# Shaping a minibinder against a pyridoxamine 5'-phosphate oxidase family protein

The target is a pyridoxamine 5'-phosphate oxidase family protein from Actinomycetota, possibly a single domain of it. Its binding site is a largely hydrophobic patch of strands, bordered by an arginine and by loops that offer hydrogen-bond partners. All structures and binding effects described here come from computation, not from experiment.

Target sequence: MPPAPTLVAEATRRSGVVWVGSPTAAPTLVWHLWHDDAVYVVCGGSEQSLPALGPTATVTVRSKSGSRVVDWAASVHRVEPGTERWVEVAPLLAAARLNAADAAGLIARWATSSTVLRLSPTGVV

Starting minibinder, 73 residues: SEAEAEGWEILDMMAEQFEALKRGELDPADFRRLEQKARKFLEDNADAEADESRAKLRREFRVNLAQLERLAQ

Structure prediction before any mutation:
């Protein structure tokens, strides 16, 4: 995968939340982790909601004054529980979600009740 | 337009409340104020179906207000 453009990486890493949308899903506010040139979100179950995106999505990062900072296209892939990527990312996601008191329990619930998505940049829109 | 600018301002407030919720620091009074402001915006722009820009904002408001309300419980 080519490295993410500097603007995409900086804007996305600095923001606490992003909007994720697609041609079939309205932009939806989610918290995220920026890691290894991609956005990771955990959704479903007791976590935040995110409509089905299909194979592509758009990530929007905005300033607090309403000005658009960057709008970037992404390919969407599910991170399957038990894979090497899951083992690497799930603890980081748990740390990004407040309260590390029961990170292992949280990760276990995600593996059975939630979906982790990886949104990797394909271009700036 | 001033309606579009107000709409984006409210979406930024939703993002701020979402960040507060994520940190366990959500203030119920501030959250209720946001809900009232968002619902008033939706009412004031209810005739916006013919205007694509405002129709998109109204849909984003509905989805994201529902997201916040669900997670705040």
């Amino acid at each position: 995968m080519p490295p993410a453009p500097t603007l995409v990486a900086e804007a996305t890493r600095r923001s606490g939340v992003v909007w994720v949308g697609s041609p079939t899903a309205a932009p939806t506010l989610v918290w995220h982790l920026w890691h290894d040139d991609a956005v990771y979100v955990v959704c479903g179950g007791s976590e935040q909601s995110l409509p089905a995106l299909g194979p592509t999505a758009t990530v929007t990062v905005r300033s607090k004054s309403g000005s658009r900072v960057v709008d970037w296209a992404a390919s969407v892939h599910r991170v399957e529980p038990g894979t090497e990527r899951w083992v690497e990312v799930a603890p980081l996601l748990a740390a990004a979600r407040l309260n590390a008191a029961d990170a292992a329990g949280l990760i276990a619930r995600w593996a059975t009740s939630s979906t982790v998505l990886r949104l990797s940049p394909t271009g700036v829109v | 337009s001033e309606a579009e600018a107000e709409g984006w301002e409210i979406l930024d407030m939703m993002a701020e409340q979402f960040e507060a919720l994520k940190r366990g620091e959500l203030d119920p009074a501030d959250f209720r104020r946001l809900e009232q402001k968002a619902r008033k915006f939706l009412e004031d722009n209810a005739d916006a179906e013919a205007d694509e820009s405002r129709a998109k904002l109204r849909r984003e408001f509905r989805v994201n207000l529902a997201q916040l309300e669900r997670l705040a419980q």

Binder helix 1 lays Phe18 across the target's Val17, Leu29, Val30 and Trp31, and pairs Asp12 with target Arg62. Binder helix 3 hydrogen-bonds to the target backbone through Asn64, Gln67 and Arg70. Each design is made from the best so far, called the parent, and is compared with it.

## The two contact helices

The first design, R59E+E60V, ranks far higher than the start and becomes the parent. Binder Val60 rests on target Pro27, as the glutamate did, and Glu59 grazes target Ala26, whereas the arginine had no stable contact. Binder Val63 and Asn64 stop packing against target Thr28. A nonpolar valine plausibly suits the proline ring better than a carboxylate does, though neither substitution is tested alone.

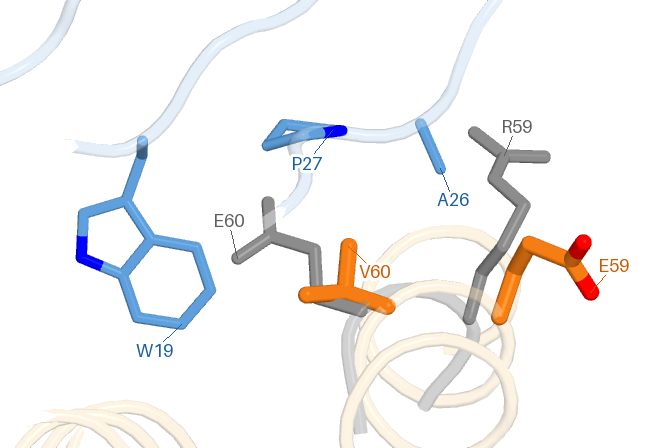
R59E+E60V beside target Trp19, Ala26 and Pro27, with old side chains gray, new ones orange and target residues blue. The close-ups each come from a single predicted structure, whose polar contacts are dashed; only those that persist from model to model count as bonds in the text.

L11V+E19V+R70L is predicted to be strongly deleterious. In the binder, Val11 still meets target Trp19, Val19 keeps target Val17 but loses Gly16, and Leu70 gives up the arginine's light touch on target Ser49. Shorter reach and lost polar groups may both contribute.

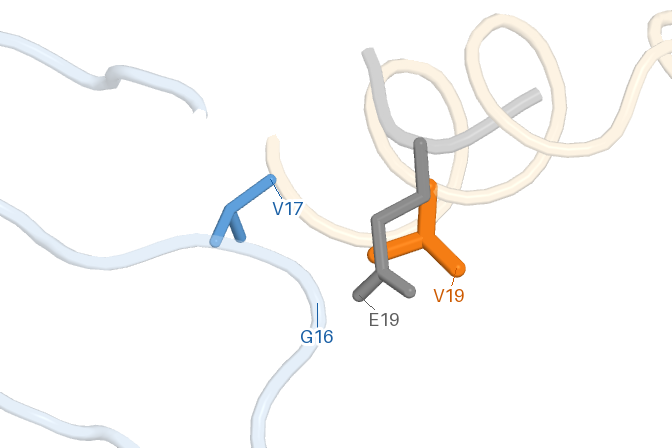
E19V beside target Gly16 and Val17.

A15L+E19K+K22N also ranks far lower. Binder Leu15 adds target Val17 to the existing Leu29 contact, but Lys19 loses target Gly16. The parent's Lys22 lies against target Trp31 and hydrogen-bonds to the Ala96 backbone, whereas asparagine only skims this region, perhaps because it is too short to cover the ring.

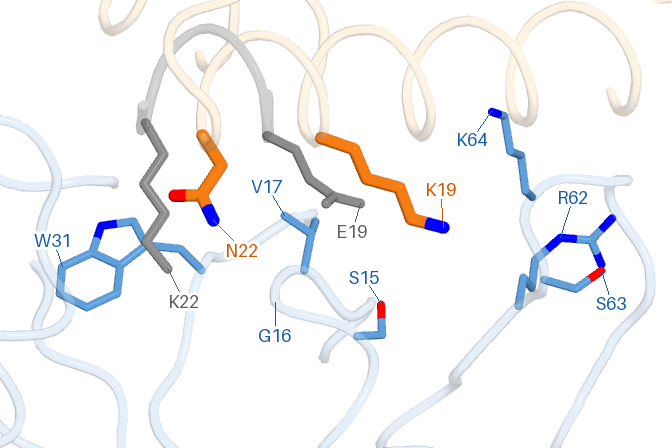
E19K+K22N near target Gly16, Val17 and Trp31.

Q67F alone gives a much poorer predicted binder. Binder Gln67 fits against target Gln48 and Ser49 and hydrogen-bonds to the Ser49 backbone. With phenylalanine, the binder cannot be placed reliably, which suggests that a bulky nonpolar ring fits badly against this polar loop.

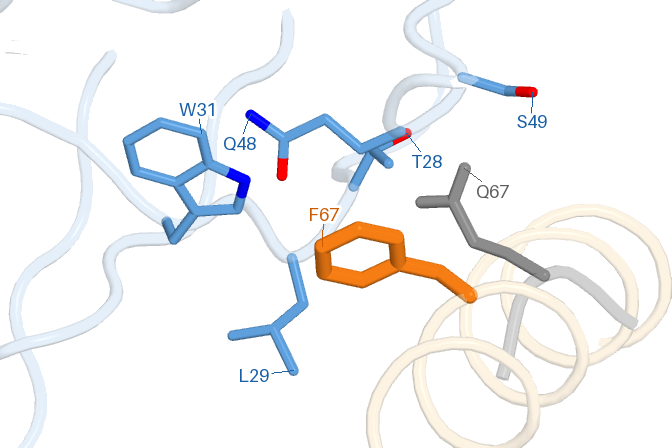
Q67F near target Leu29, Gln48 and Ser49.

K22E+N64G is predicted to be very harmful, and its binding geometry is uncertain. Glycine removes the binder amide that hydrogen-bonds to the backbone of target Pro27 and Leu29, and tends to weaken helices. Glutamate cannot replace binder Lys22 as a donor to target Ala96. Either change could be responsible.

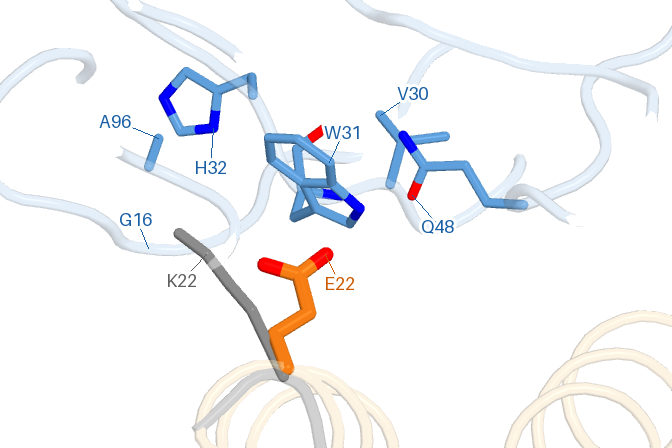
K22E, overlaid on the parent's pose, near target Trp31 and Ala96.

## The hydrophobic patch and its borders

F18M is predicted to be neutral, so the parent stays. Methionine covers the same target residues as phenylalanine: Val17, Leu29, Val30 and Trp31. Neighboring contacts shift, but the patch appears to accept a flexible hydrophobic chain as readily as a ring.

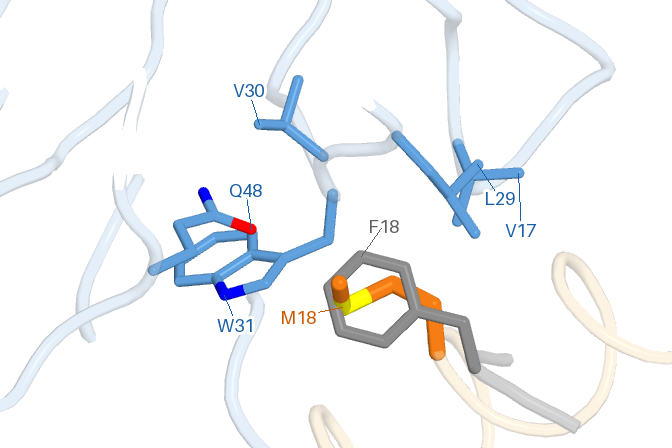
F18M against target Val17, Leu29, Val30 and Trp31.

E19M+N64Y ranks far below the parent. No dependable pose emerges, so the explanation rests on the old contacts, binder Glu19 with target Gly16 and Val17, and binder Asn64 with the target backbone. Tyrosine is probably too long to reproduce the asparagine's hydrogen bonds, though its effect is not isolated.

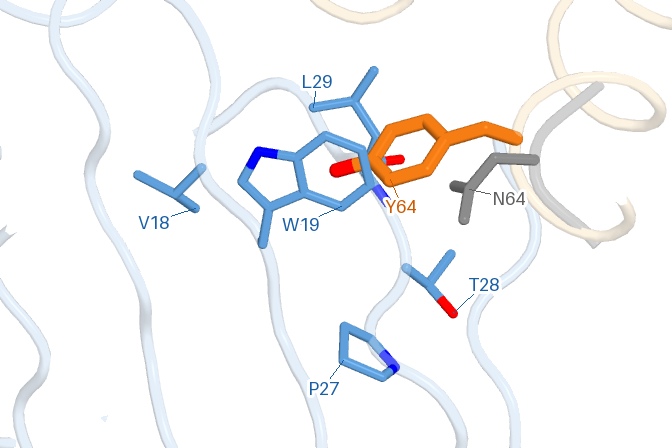
N64Y, overlaid on the parent's pose, near target Pro27, Thr28 and Leu29.

With W8R+D12N+V60Y, the design is a much poorer predicted binder. Binder residue 8 leaves target Trp19 and Arg62 for Gly66, and residue 12 trades its salt bridge with target Arg62 for a hydrogen bond to the target's Lys64 backbone. Binder Tyr60 stays on target Pro27. Disengaging from the arginine is one plausible cost.

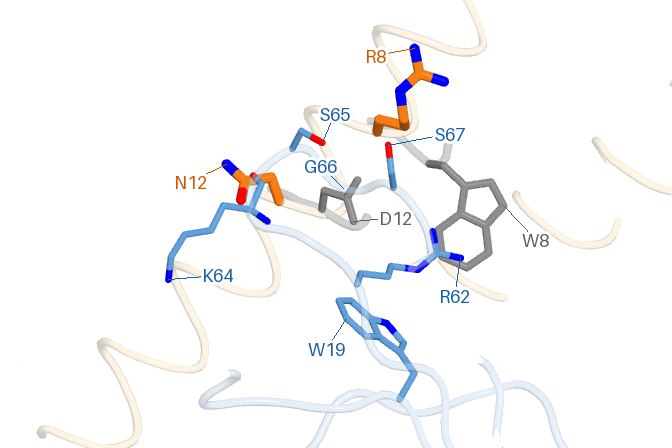
W8R+D12N near target Trp19, Arg62, Lys64 and Gly66.

E19D+Q67F+L71Y is predicted to be strongly deleterious, and the complex is poorly defined. The design shortens binder Glu19 and puts rings at two positions that touch target Gln48 in the parent. Q67F is harmful alone, so little can be concluded about its companions.

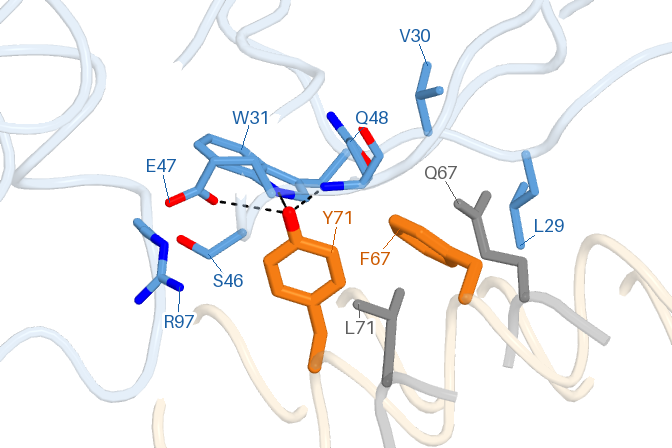
Q67F+L71Y near target Ser46, Glu47 and Gln48.

K22M is predicted to be beneficial and is carried forward. Binder Met22 stays on target Trp31 while giving up the lysine's hydrogen bond to target Ala96. A long, uncharged chain against the indole seems to be worth more than that bond.

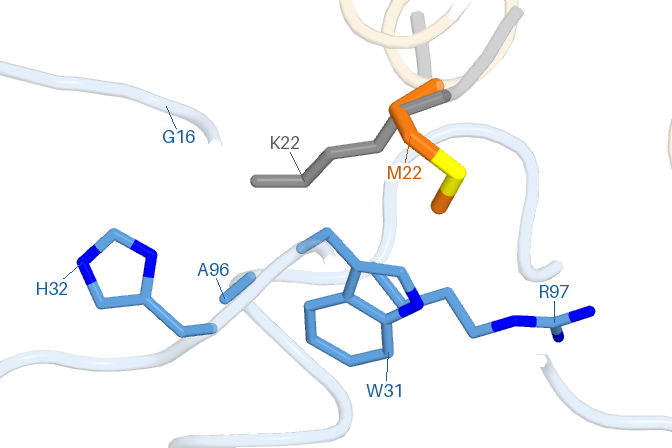
K22M beside target Trp31, Ala96 and Arg97.

F18Y ranks level with this new parent and is not kept. Binder Tyr18 retains target Val17, Leu29 and Val30, loses Trp31 and gains a hydrogen bond to Gln48. The gain and loss may roughly cancel.

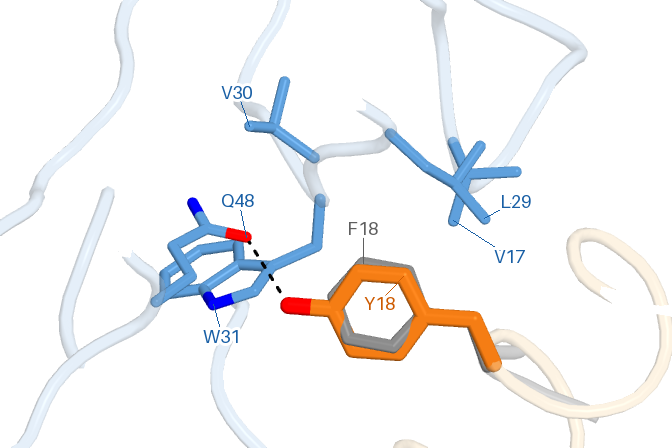
F18Y among target Val17, Leu29, Trp31 and Gln48.

## The middle of helix 1 and the flanking contacts

M14K+A15E ranks far lower. In the parent, binder Met14 brushes target Leu29 and binder Ala15 sits against it. The variant puts two charges near this nonpolar residue and has no trustworthy pose, and this design alone cannot apportion the blame.

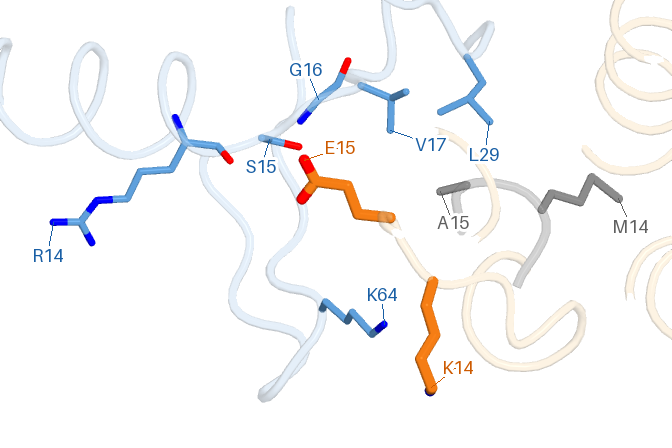
M14K+A15E, overlaid on the parent's pose, near target Val17 and Leu29.

M14K by itself is predicted to be very harmful, again leaving the pose unresolved, so the lysine suffices to explain the previous result. The faint contact of binder Met14 with target Leu29 does not account for so large an effect. The methionine may instead support the binder's own fold.

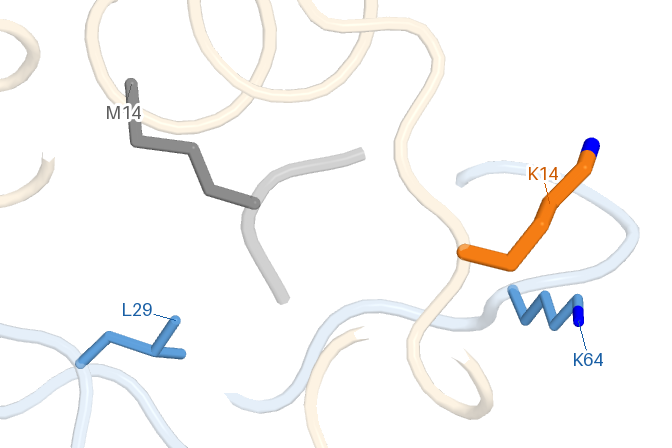
M14K, overlaid on the parent's pose, near target Leu29 and Lys64.

M22I+V63L+R70Q is a poorer predicted binder. Binder Ile22 keeps target Trp31, and residue 63 moves from the edge of target Thr28 onto Pro51. Binder Gln70 lacks the arginine's hydrogen bonds to target Ser49 and the Glu47 backbone. That loss may matter, although binder Trp8 and Arg23 also lose packing on target Trp19 and Leu98, respectively.

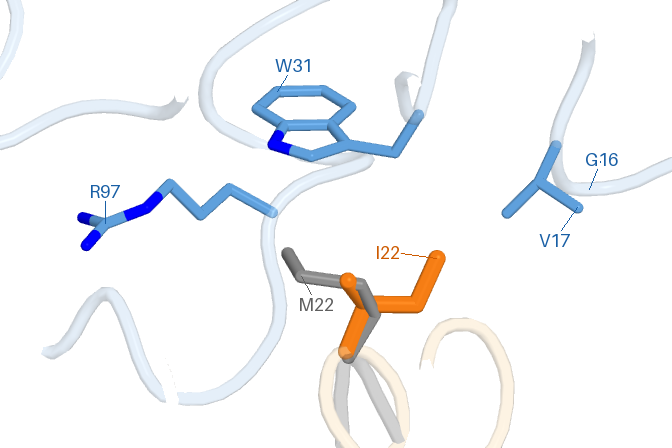
M22I beside target Trp31 and Arg97.

E9R+A15E+R23K is predicted to be neutral, leaving the parent unchanged. Where binder Ala15 meets only target Leu29, Glu15 also reaches Val17, hydrogen-bonds to Trp19 and forms a salt bridge with Arg62. Binder residue 9 stays off the interface, and residue 23 stays on target Leu98. Extra contacts do not guarantee a higher rank.

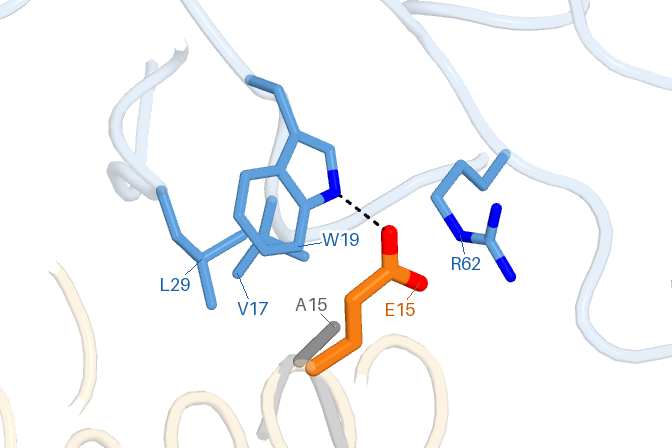
A15E among target Val17, Trp19, Leu29 and Arg62.

A15E+F18M+F61V ranks higher and becomes the parent. Binder Glu15 again bonds to target Trp19 and Arg62, a sensible pairing of a carboxylate with an indole NH and a positive charge. Binder Met18 covers target Val17, Leu29 and Trp31 but drops Val30, while residue 61 has no lasting target contact before or after. Both A15E and F18M have appeared in neutral designs, and F61V is never isolated, so the credit goes to the combination.

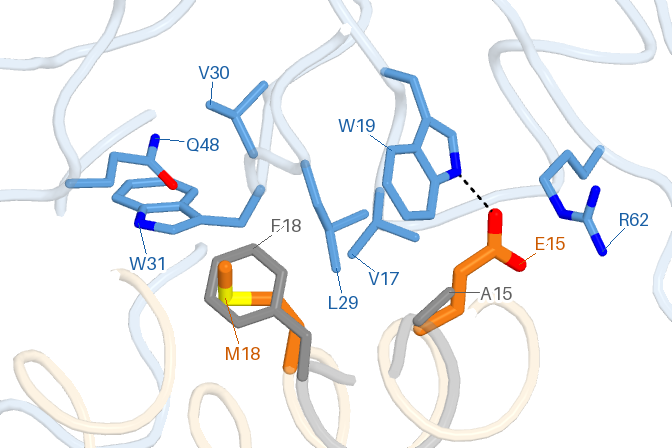
A15E+F18M against target Val17, Trp19, Leu29, Trp31 and Arg62.

## Polar contacts along the strands and loops

N64Y+Q67N is predicted to be strongly deleterious, with no reliable placement of the binder. In the parent, Asn64 hydrogen-bonds to the target backbone at Pro27 and Leu29, and Gln67 does so at Leu29 and Ser49. Such bonds need precise geometry, which enlarging one side chain and shortening the other probably disrupts.

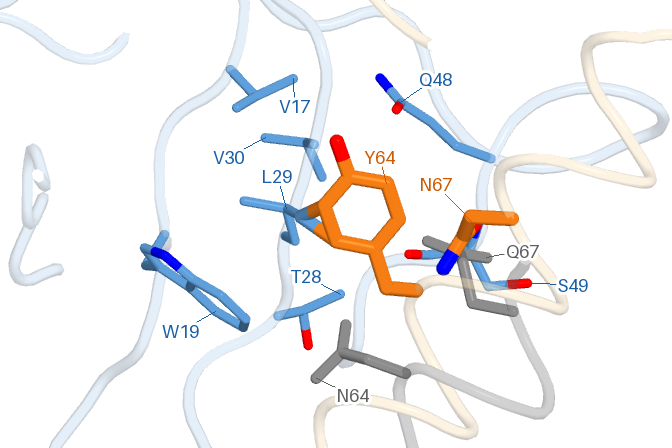
N64Y+Q67N near target Trp19, Thr28, Leu29 and Ser49.

L21M+R23S+Q67A is predicted to be harmless but is not carried forward. Binder residue 21 keeps its backbone hydrogen bond to target Asn99, residue 23 loosens its hold on target Leu98, and Ala67 loses the glutamine's contacts entirely. Those contacts appear dispensable here, so the Q67F penalty more likely reflects bulk than lost hydrogen bonding.

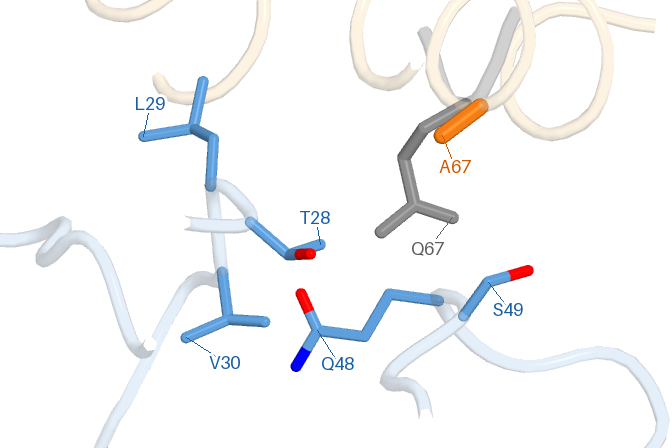
Q67A near target Leu29, Gln48 and Ser49.

E15Y+M18F ranks lower. Binder Tyr15 hydrogen-bonds to target Ser15 and to the backbone of Val17 and Arg62, but forfeits the glutamate's salt bridge and its bond to target Trp19. Binder Phe18 regains target Val30. Since phenylalanine and methionine rank alike in an earlier parent, losing the carboxylate is the likelier cause.

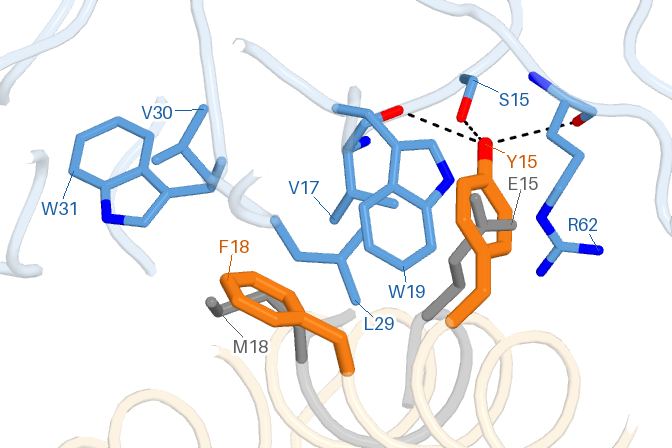
E15Y+M18F near target Ser15, Val17, Trp19, Trp31 and Arg62.

## The whole interface

The best design overall carries A15E+F18M+K22M+R59E+E60V+F61V. It is a far better predicted binder than the start, and its interface is modelled with confidence.

Final sequence: SEAEAEGWEILDMMEEQMEALMRGELDPADFRRLEQKARKFLEDNADAEADESRAKLREVVRVNLAQLERLAQ

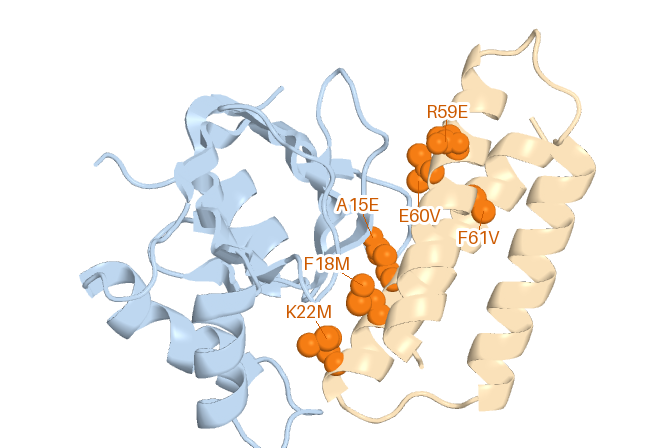
The final complex, with the target pale blue, the binder pale orange and side chains that differ from the start as orange spheres.

On binder helix 1, the predictions favor a sizable, mostly hydrophobic residue at position 18, where methionine, phenylalanine and tyrosine all serve, and methionine at 22 against target Trp31. Beside these, the best design presents acidic side chains at 12 and 15 to target Arg62. Binder Trp8 and Glu19 seem worth retaining, although they are only ever replaced alongside other residues.

On binder helix 3, the favored arrangement has a small hydrophobic residue at 60 over target Pro27, asparagine at 64 for the target backbone, and arginine at 70 for the target loop from Glu47 to Ser49. These preferences also rest on combined substitutions. Binder position 67 accepts glutamine and, in one combination, alanine.

The clearest predicted liabilities in the binder are lysine at 14 and phenylalanine at 67, each very harmful alone. Replacing Asn64 is also best avoided, since every design that does so ranks far lower.